Target, a DUF3888 domain-containing protein from the Bacillus cereus group: MIRYLPFILESTDNKLFMCERITDIKRLGGNNRQHELTIEVVTFEQAHSPPYNLIRITLTDPPPEEIKVTNVKRKENLSIQQLNKHCRK

Starting minibinder: GLYEELQKIIKEYQKGHRKYRRNMSKLRRKIRKNPGSLKYRRKLNRNKRRFRRFLKKIKNKLKKFKKKKGAKPYLYEIGVLQRILSSDEDELQ

Modelled complex:
């Protein structure tokens, strides 16, 4: 997860985030080191304030090539119940 | 206010990170076209050193921000940024 944090920040329009999860990992082609990941985070406003948005990020990690964000989807304005469910491990 | 100050730090970081990534992308392409080039490998290492110094600057600004009165509500935000800076530092090793 730590490796992807700078690219997550770029994808959230500089909004800070919490509850980072890797929800899917796929191997790309025949290369064991190349992967596609789906990551979900929850963004918040100043001092952890709402609205809370769920951001789903798809990125490729294809060494020796650069990490690339390939898709970003947003679910805006999570309810408290949705937030708690997502952030529970 | 303090939140606007934190947002300025975030924006400064993003500008520096995008510049570093653009320069690295250009240099990697040139090295692929000329793999034995000491010139481009030296430029790549110089770019890494410049970014390392930049990260130290951002890190210091964040440390000063953390010490200010009223920073307590933003401790989680500071922690996220500190993890992001650590990610970049690990990649430079």
């Amino acid at each position: 997860m730590i490796r992807y944090l700078p690219f997550i920040l770029e994808s959230t329009d500089n909004k800070l985030f919490m509850c980072e999860r890797i929800t899917d990992i796929k191997r790309l082609g025949g290369n064991n080191r190349q992967h596609e990941l789906t990551i979900e985070v929850v963004t918040f406003e100043q001092a952890h304030s709402p609205p809370y948005n769920l951001i789903r990020i798809t990125l490729t990690d294809p060494p020796p090539e650069e990490i690339k964000v390939t898709n970003v989807k947003r679910k805006e304005n999570l309810s408290i119940q949705q937030l708690n469910k997502h952030c529970r491990k | 206010g303090l939140y606007e100050e934190l947002q300025k730090i975030i924006k400064e970081y993003q500008k520096g990170h995008r510049k570093y990534r653009r320069n690295m992308s250009k240099l990697r392409r040139k090295i692929r076209k000329n793999p034995g080039s000491l010139k481009y490998r030296r430029k790549l290492n110089r770019n890494k050193r410049r970014f390392r110094r930049f990260l130290k600057k951002i890190k210091n600004k964040l440390k000063k921000f953390k010490k200010k009165k009223g920073a307590k509500p933003y401790l989680y935000e500071i922690g996220v940024l500190q993890r992001i800076l650590s990610s970049d530092e690990d990649e430079l090793q």

All complexes here are computed models, and the binding outcomes drawn from them are predictions rather than measurements.

## Variant 1

The starting binder is the first parent, the design that each variant is made from and compared with. Its first helix takes two edits, Tyr3 to Trp and Tyr13 to Phe, where the tyrosines rest on target Gln46 and Leu9, respectively. The variant is predicted to lose affinity and is dropped. Both new rings keep those partners, but binder Val80 loses target Phe17 and binder Leu81 loses target Leu16, suggesting that the third helix sits less snugly.

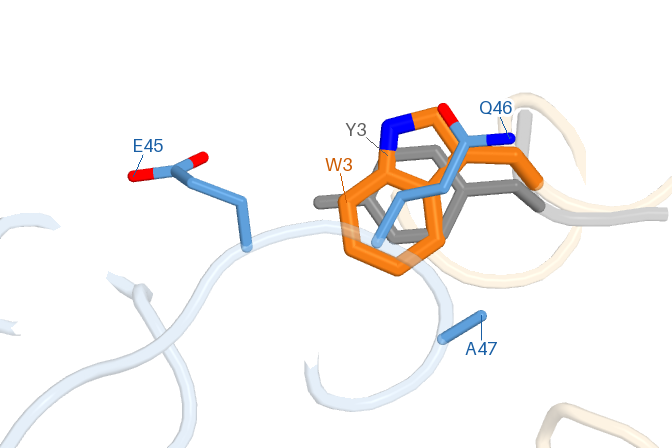
Tyr3 to Trp, with the old side chain gray, the new one orange, and target Glu45, Gln46 and Ala47 blue. Throughout, dashed lines are the polar contacts of just the one model drawn; the text goes by what most predictions agree on, which may be fewer bonds.

## Variant 2

The edits are Tyr13 to Gln, Arg21 to Glu and Glu91 to Asp. In the parent, Tyr13 touches target Leu9, Arg21 lies against target Phe7, and Glu91 forms a salt bridge with target Arg3. Predicted binding is far weaker. The model finds no reliable placement for the binder, and the effects of removing a ring, reversing a charge and shortening an acid cannot be separated.

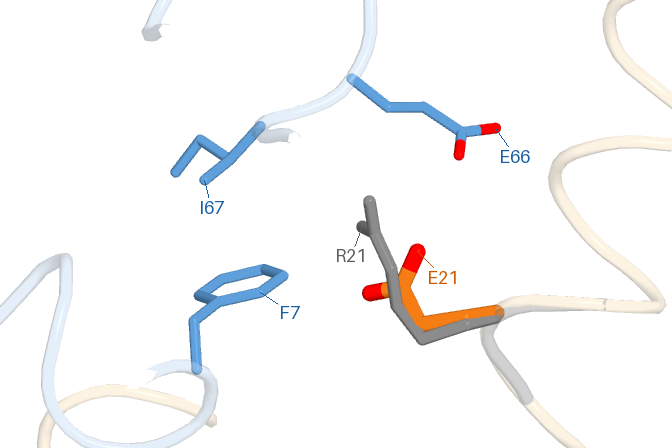
Arg21 to Glu, laid onto the parent's pose, with target Phe7, Glu66 and Ile67.

## Variant 3

Ser87, in the binder's third helix, hydrogen-bonds to the backbone of target Ile2 and touches target Ile2 and Pro6. With Ser87 to Val, the binder is expected to bind less tightly. Valine reaches target Arg3 and Leu5 as well, but has no hydroxyl. The extra packing apparently fails to repay the lost hydrogen bond.

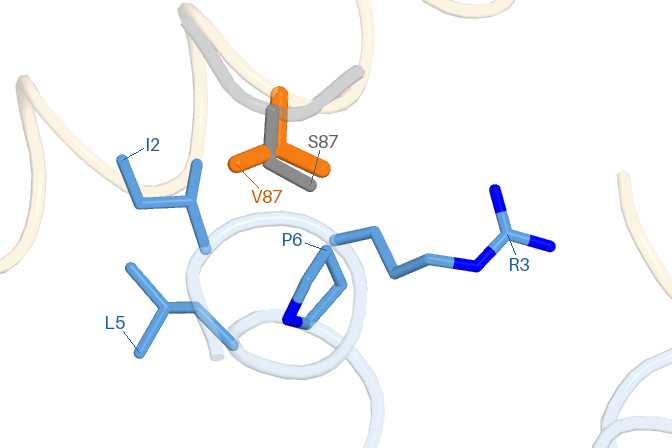
Ser87 to Val beside target Ile2, Arg3, Leu5 and Pro6.

## Variant 4

Glu91 to Tyr replaces the binder acid that pairs with target Arg3. Against the parent, modelled binding is weaker. Tyrosine lies against the arginine without forming a salt bridge, so a bulky neutral ring seems a poorer partner for this positive charge.

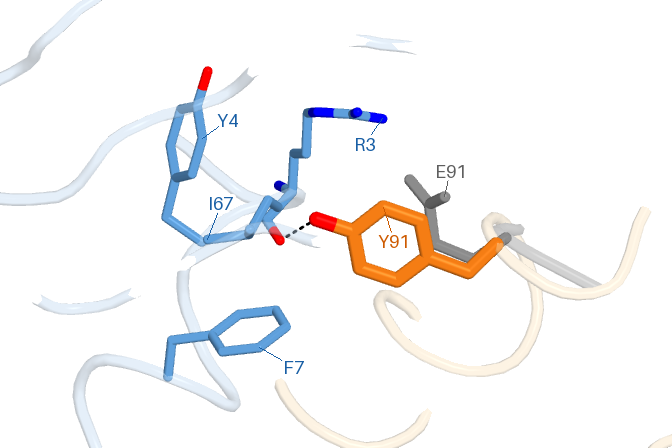
Glu91 to Tyr with target Arg3, Tyr4, Phe7 and Ile67.

## Variant 5

Ser87 to Met again replaces the binder serine that bonds to the backbone of target Ile2. This variant loses much of its predicted affinity, and its position on the target is uncertain. Methionine cannot supply the hydroxyl either, and is probably too long for a site so close to the target backbone.

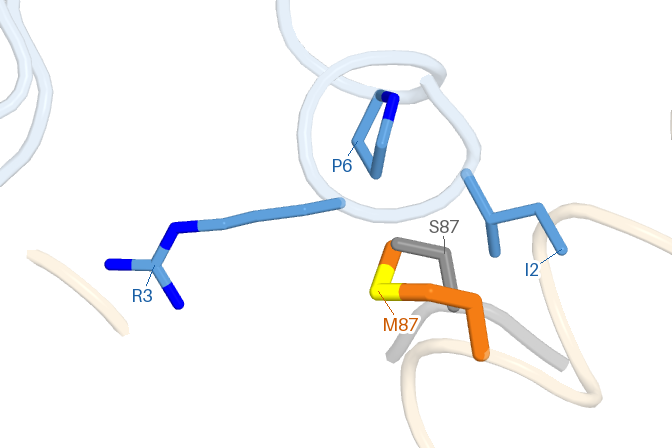
Ser87 to Met beside target Ile2, Arg3 and Pro6.

## Variant 6

Asp88 to Glu lengthens a binder side chain that only grazes target Pro6. Computed binding after the edit is far weaker. No dependable complex emerges, and the parent's faint contact does not explain why one extra methylene costs so much.

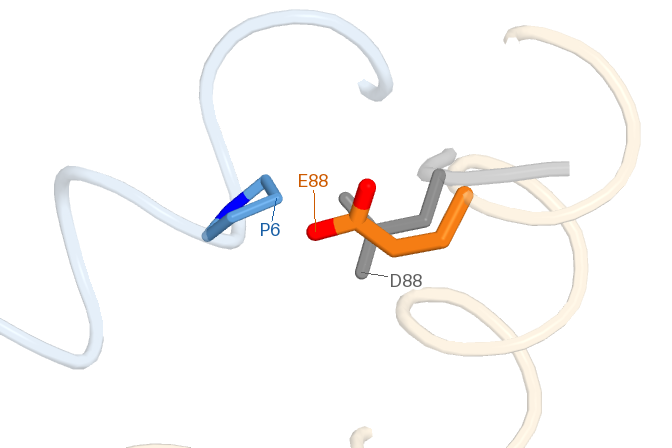
Asp88 to Glu near target Pro6.

## Variant 7

Binder Tyr3 rests on target Gln46. With Tyr3 to Trp alone, the binder is expected to bind less tightly. Tryptophan still meets the glutamine, so the contacts offer no clear cause. The result does suggest that this edit contributes to the loss in variant 1.

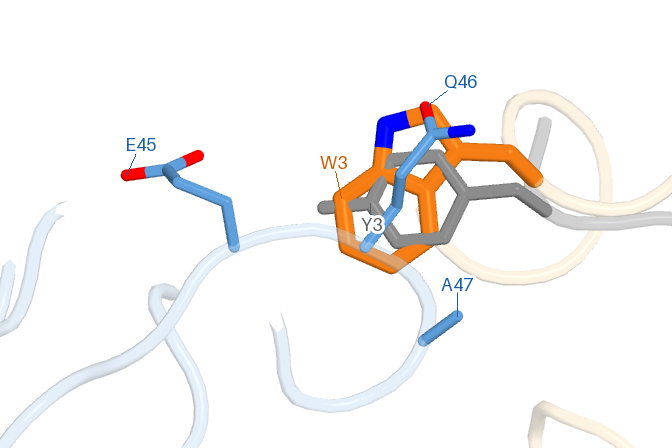
Tyr3 to Trp with target Glu45, Gln46 and Ala47.

## Variant 8

This variant combines Lys11 to His, Arg21 to Asp and Glu77 to Gln. Binder Lys11 brushes target Asn14, and binder Arg21 touches target Phe7. Binder Glu77 lies against target Leu16 and Phe44 and hydrogen-bonds to the backbone of target Ala47 and His48. Compared with the parent, predicted binding is much weaker. Without a trustworthy structure, none of the three charge changes can be singled out.

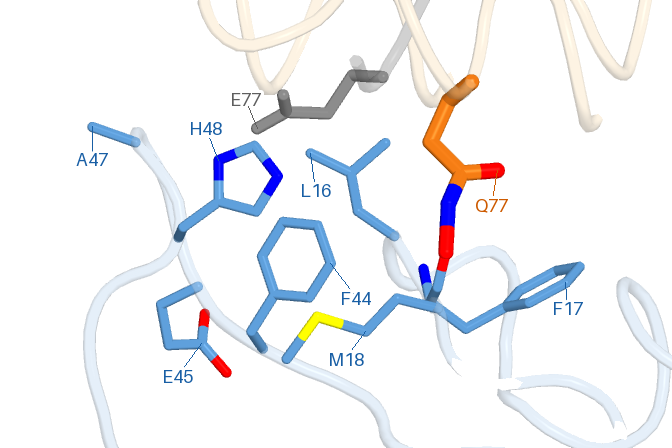
Glu77 to Gln among target Leu16, Phe44, Ala47 and His48.

## Variant 9

Tyr76 to Phe removes the hydroxyl from a binder ring that contacts target Met18, Phe44 and His48. The variant is predicted to gain affinity and becomes the parent. Phenylalanine keeps the same neighbours, while binder Ser25 gains a backbone hydrogen bond with target Glu66 and binder Tyr74 gains a hydrogen bond to target Gln46. The less polar ring may suit this largely hydrophobic patch, or the benefit may come from a small shift in the binder's seating.

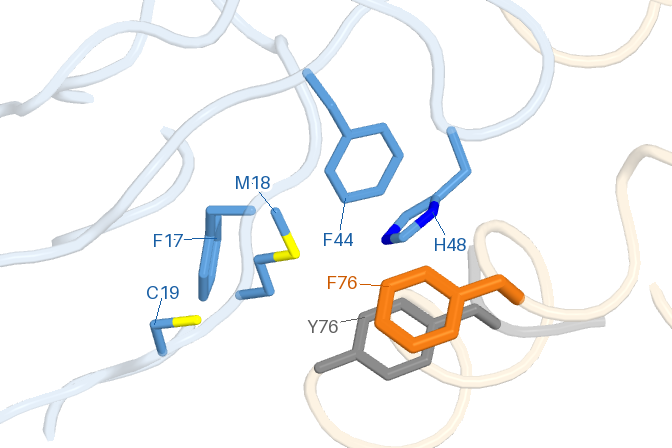
Tyr76 to Phe among target Phe17, Met18, Phe44 and His48.

## Variant 10

The edits are Ile10 to Trp, Gln14 to Ile and Glu91 to Asp. In the parent, Ile10 touches target Asn14 and Leu16, Gln14 touches target Leu9 and hydrogen-bonds to target Asn14, and Glu91 pairs with target Arg3. Predicted binding is about the same, so the parent stays.

The tryptophan and isoleucine preserve the packing, but the hydrogen bond and salt bridge disappear. Binder Ser25, Val80 and Ser87 also lose contacts with target Glu66, Leu16 and Pro6, respectively. Added hydrophobic surface may offset these losses.

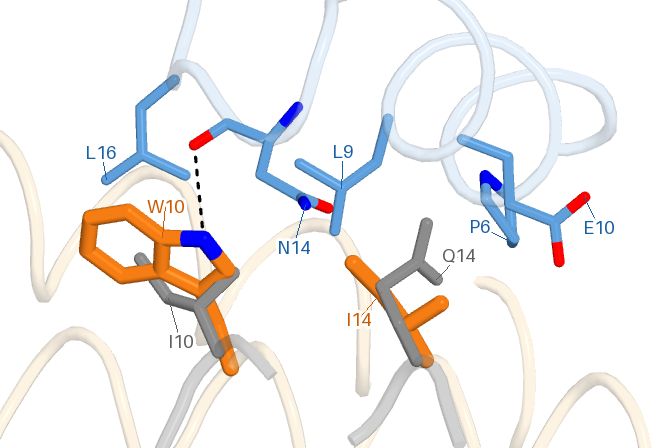
Gln14 to Ile and Ile10 to Trp with target Leu9, Asn14 and Leu16.

## Variant 11

His17, in the binder's first helix, sits against target Pro6. With His17 to Trp, the binder is expected to bind more tightly, and the edit is carried forward. The larger ring spans Pro6, Phe7 and Glu10 on the target's helix. That broader packing probably outweighs the loss of two links to target Glu66, the backbone hydrogen bond from binder Ser25 and a salt bridge from binder Arg28.

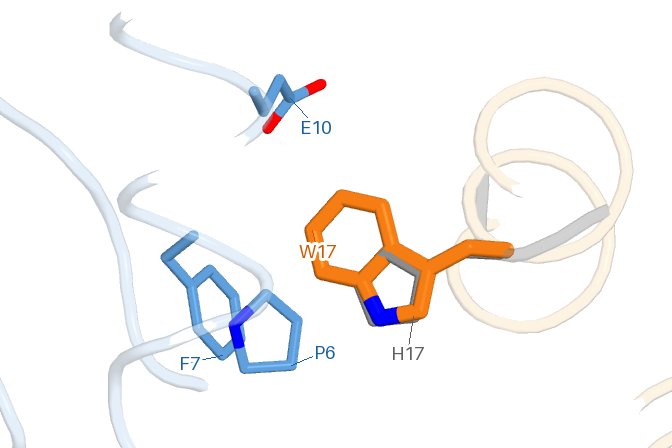
His17 to Trp beside target Pro6, Phe7 and Glu10.

## Variant 12

Glu77 to Met comes with Arg83 to Glu. Binder Glu77 touches target Leu16, Phe44 and Ala47 and bonds to the loop backbone, while binder Arg83 forms a salt bridge with target Glu20. Relative to the parent, computed binding is far weaker, with no well-defined complex. An acid facing target Glu20 could be repelled, though neither edit is tested alone.

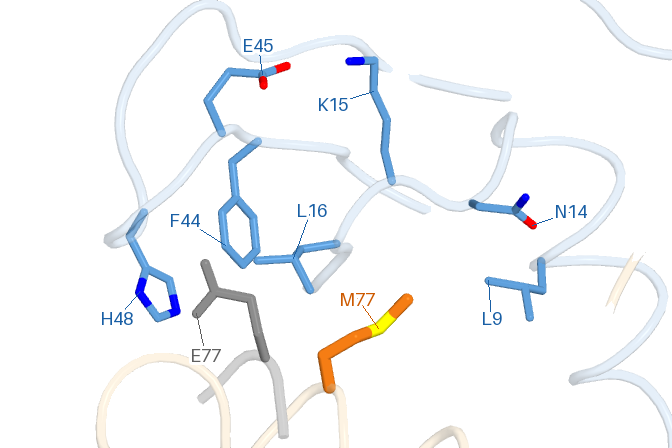
Glu77 to Met with target Leu16, Phe44, Glu45 and His48.

## Variant 13

Glu77 to Pro and Asp90 to Leu replace two binder acids, the first bonded to the backbone of target Ala47 and His48, the second scarcely reaching target Ile2. The variant suffers a large loss of predicted affinity. The binder cannot be placed reliably, so there are no contacts to show whether either edit or their combination is responsible.

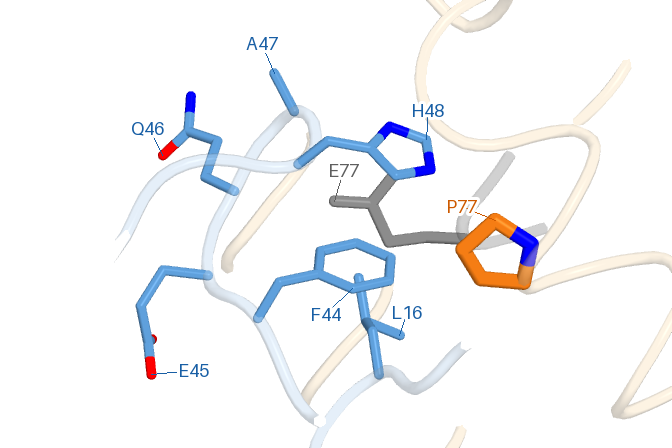
Glu77 to Pro near target Leu16, Phe44, Ala47 and His48.

## Variant 14

Here Pro73 to Lys accompanies Asp90 to Leu. The old binder residues only skim target Ala47 and Ile2, respectively. Modelled binding is stronger, and both edits enter the parent. Lysine remains peripheral, whereas leucine settles against target Ile2. Binder Gln14 and Glu91 lose their packing with target Leu9 and Arg3, respectively. The new hydrophobic contact is a plausible source of the gain, but the lysine may also contribute.

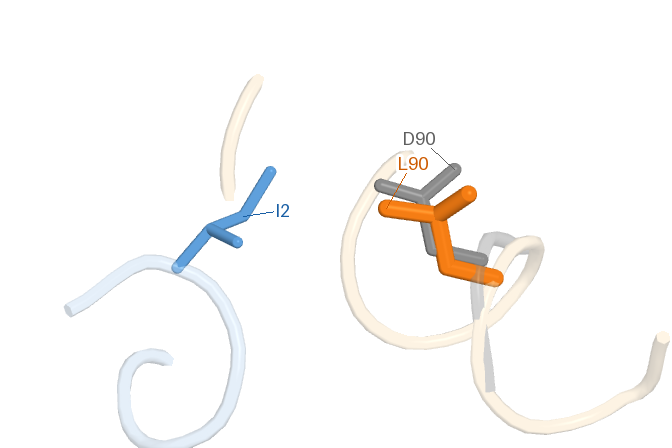
Asp90 to Leu beside target Ile2.

## Variant 15

The edits are Arg21 to Val, Glu77 to Met and Glu91 to Asn. The old residues respectively touch target Phe7, bond to the target backbone at Ala47 and His48, and pair with target Arg3. With these edits, the binder is expected to bind far less tightly. No credible arrangement is found, perhaps because several separate parts of the interface are disturbed at once.

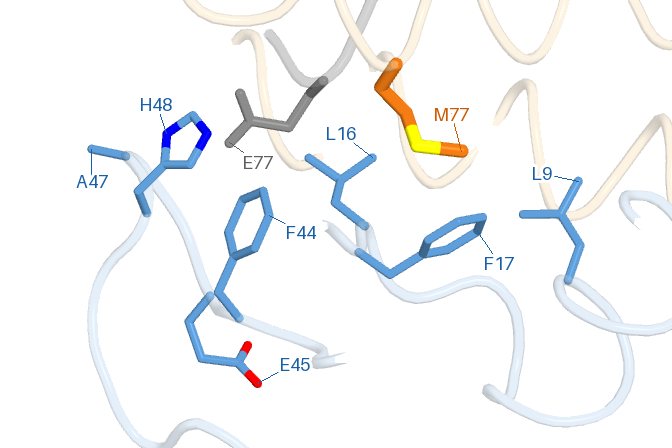
Glu77 to Met among target Leu16, Phe17, Phe44 and His48.

## Variant 16

This variant combines Gln14 to Ala, Phe76 to Tyr and Glu77 to Pro. In the parent, Gln14 touches target Glu10 and hydrogen-bonds to target Asn14, and Phe76 contacts target Met18, Phe44 and His48. Binder Glu77 touches target Leu16, Phe44 and Ala47 and bonds to the loop backbone. Against the parent, predicted binding is stronger, and all three edits are kept.

Alanine hardly reaches target Asn14, tyrosine keeps the ring's partners, and binder Val80 loses target Phe17. Proline rests on target Phe44 and Ala47 without the hydrogen bonds. Its rigid ring may suit the early part of the third helix, but the contacts do not explain the gain. Binder Pro77 and Leu90 also occur together in variant 13, so their effect appears to depend on the residues at binder positions 14, 73 or 76.

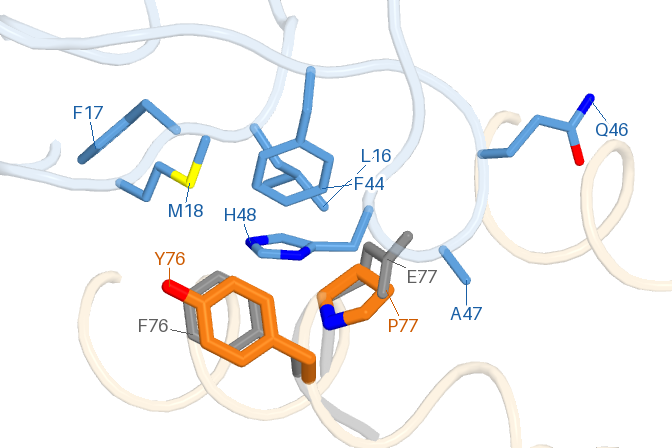
Glu77 to Pro and Phe76 to Tyr with target Met18, Phe44, Ala47 and His48.

## The resulting design

Variant 16 is the best overall, with a confidently modelled interface and far stronger predicted binding than the start. It carries Gln14 to Ala, His17 to Trp, Pro73 to Lys, Glu77 to Pro and Asp90 to Leu, with position 76 back to tyrosine.

Final sequence: GLYEELQKIIKEYAKGWRKYRRNMSKLRRKIRKNPGSLKYRRKLNRNKRRFRRFLKKIKNKLKKFKKKKGAKKYLYPIGVLQRILSSDELELQ

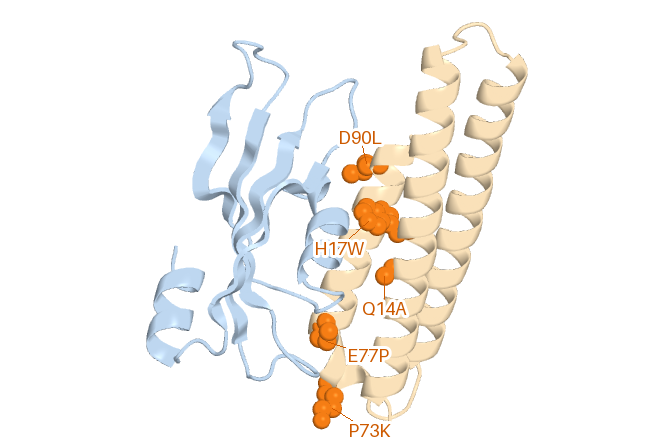
The final complex, with the target pale blue, the binder pale orange, and side chains that differ from the start as orange spheres.

## What the predictions favor

The predictions favor broad hydrophobic coverage of the target's N-terminal helical region. The clearest case is a large aromatic at binder position 17, spanning target Pro6, Phe7 and Glu10. Binder Tyr13, Ile84 and Leu90 extend this coverage, while binder Ile10 and Val80 cover target Leu16. Against the target's loops, binder position 76 suits an aromatic ring, with Phe preferred when compared alone. Position 77 accommodates Glu or, in some backgrounds, Pro.

Among the polar contacts, single edits support a small hydrogen-bond donor at binder position 87 and Glu at 91, opposite target Arg3. Binder Arg18 and Arg21 pair with target Glu10, binder Arg28 with target Glu66, and binder Arg83 with target Glu20, though none is tested individually.

Binder edits to avoid are Trp at 3, Val or Met at 87, Glu at 88 and Tyr at 91. Replacing Arg21 or Arg83, or placing Met or Gln at 77, also looks risky, although that evidence comes only from combined edits.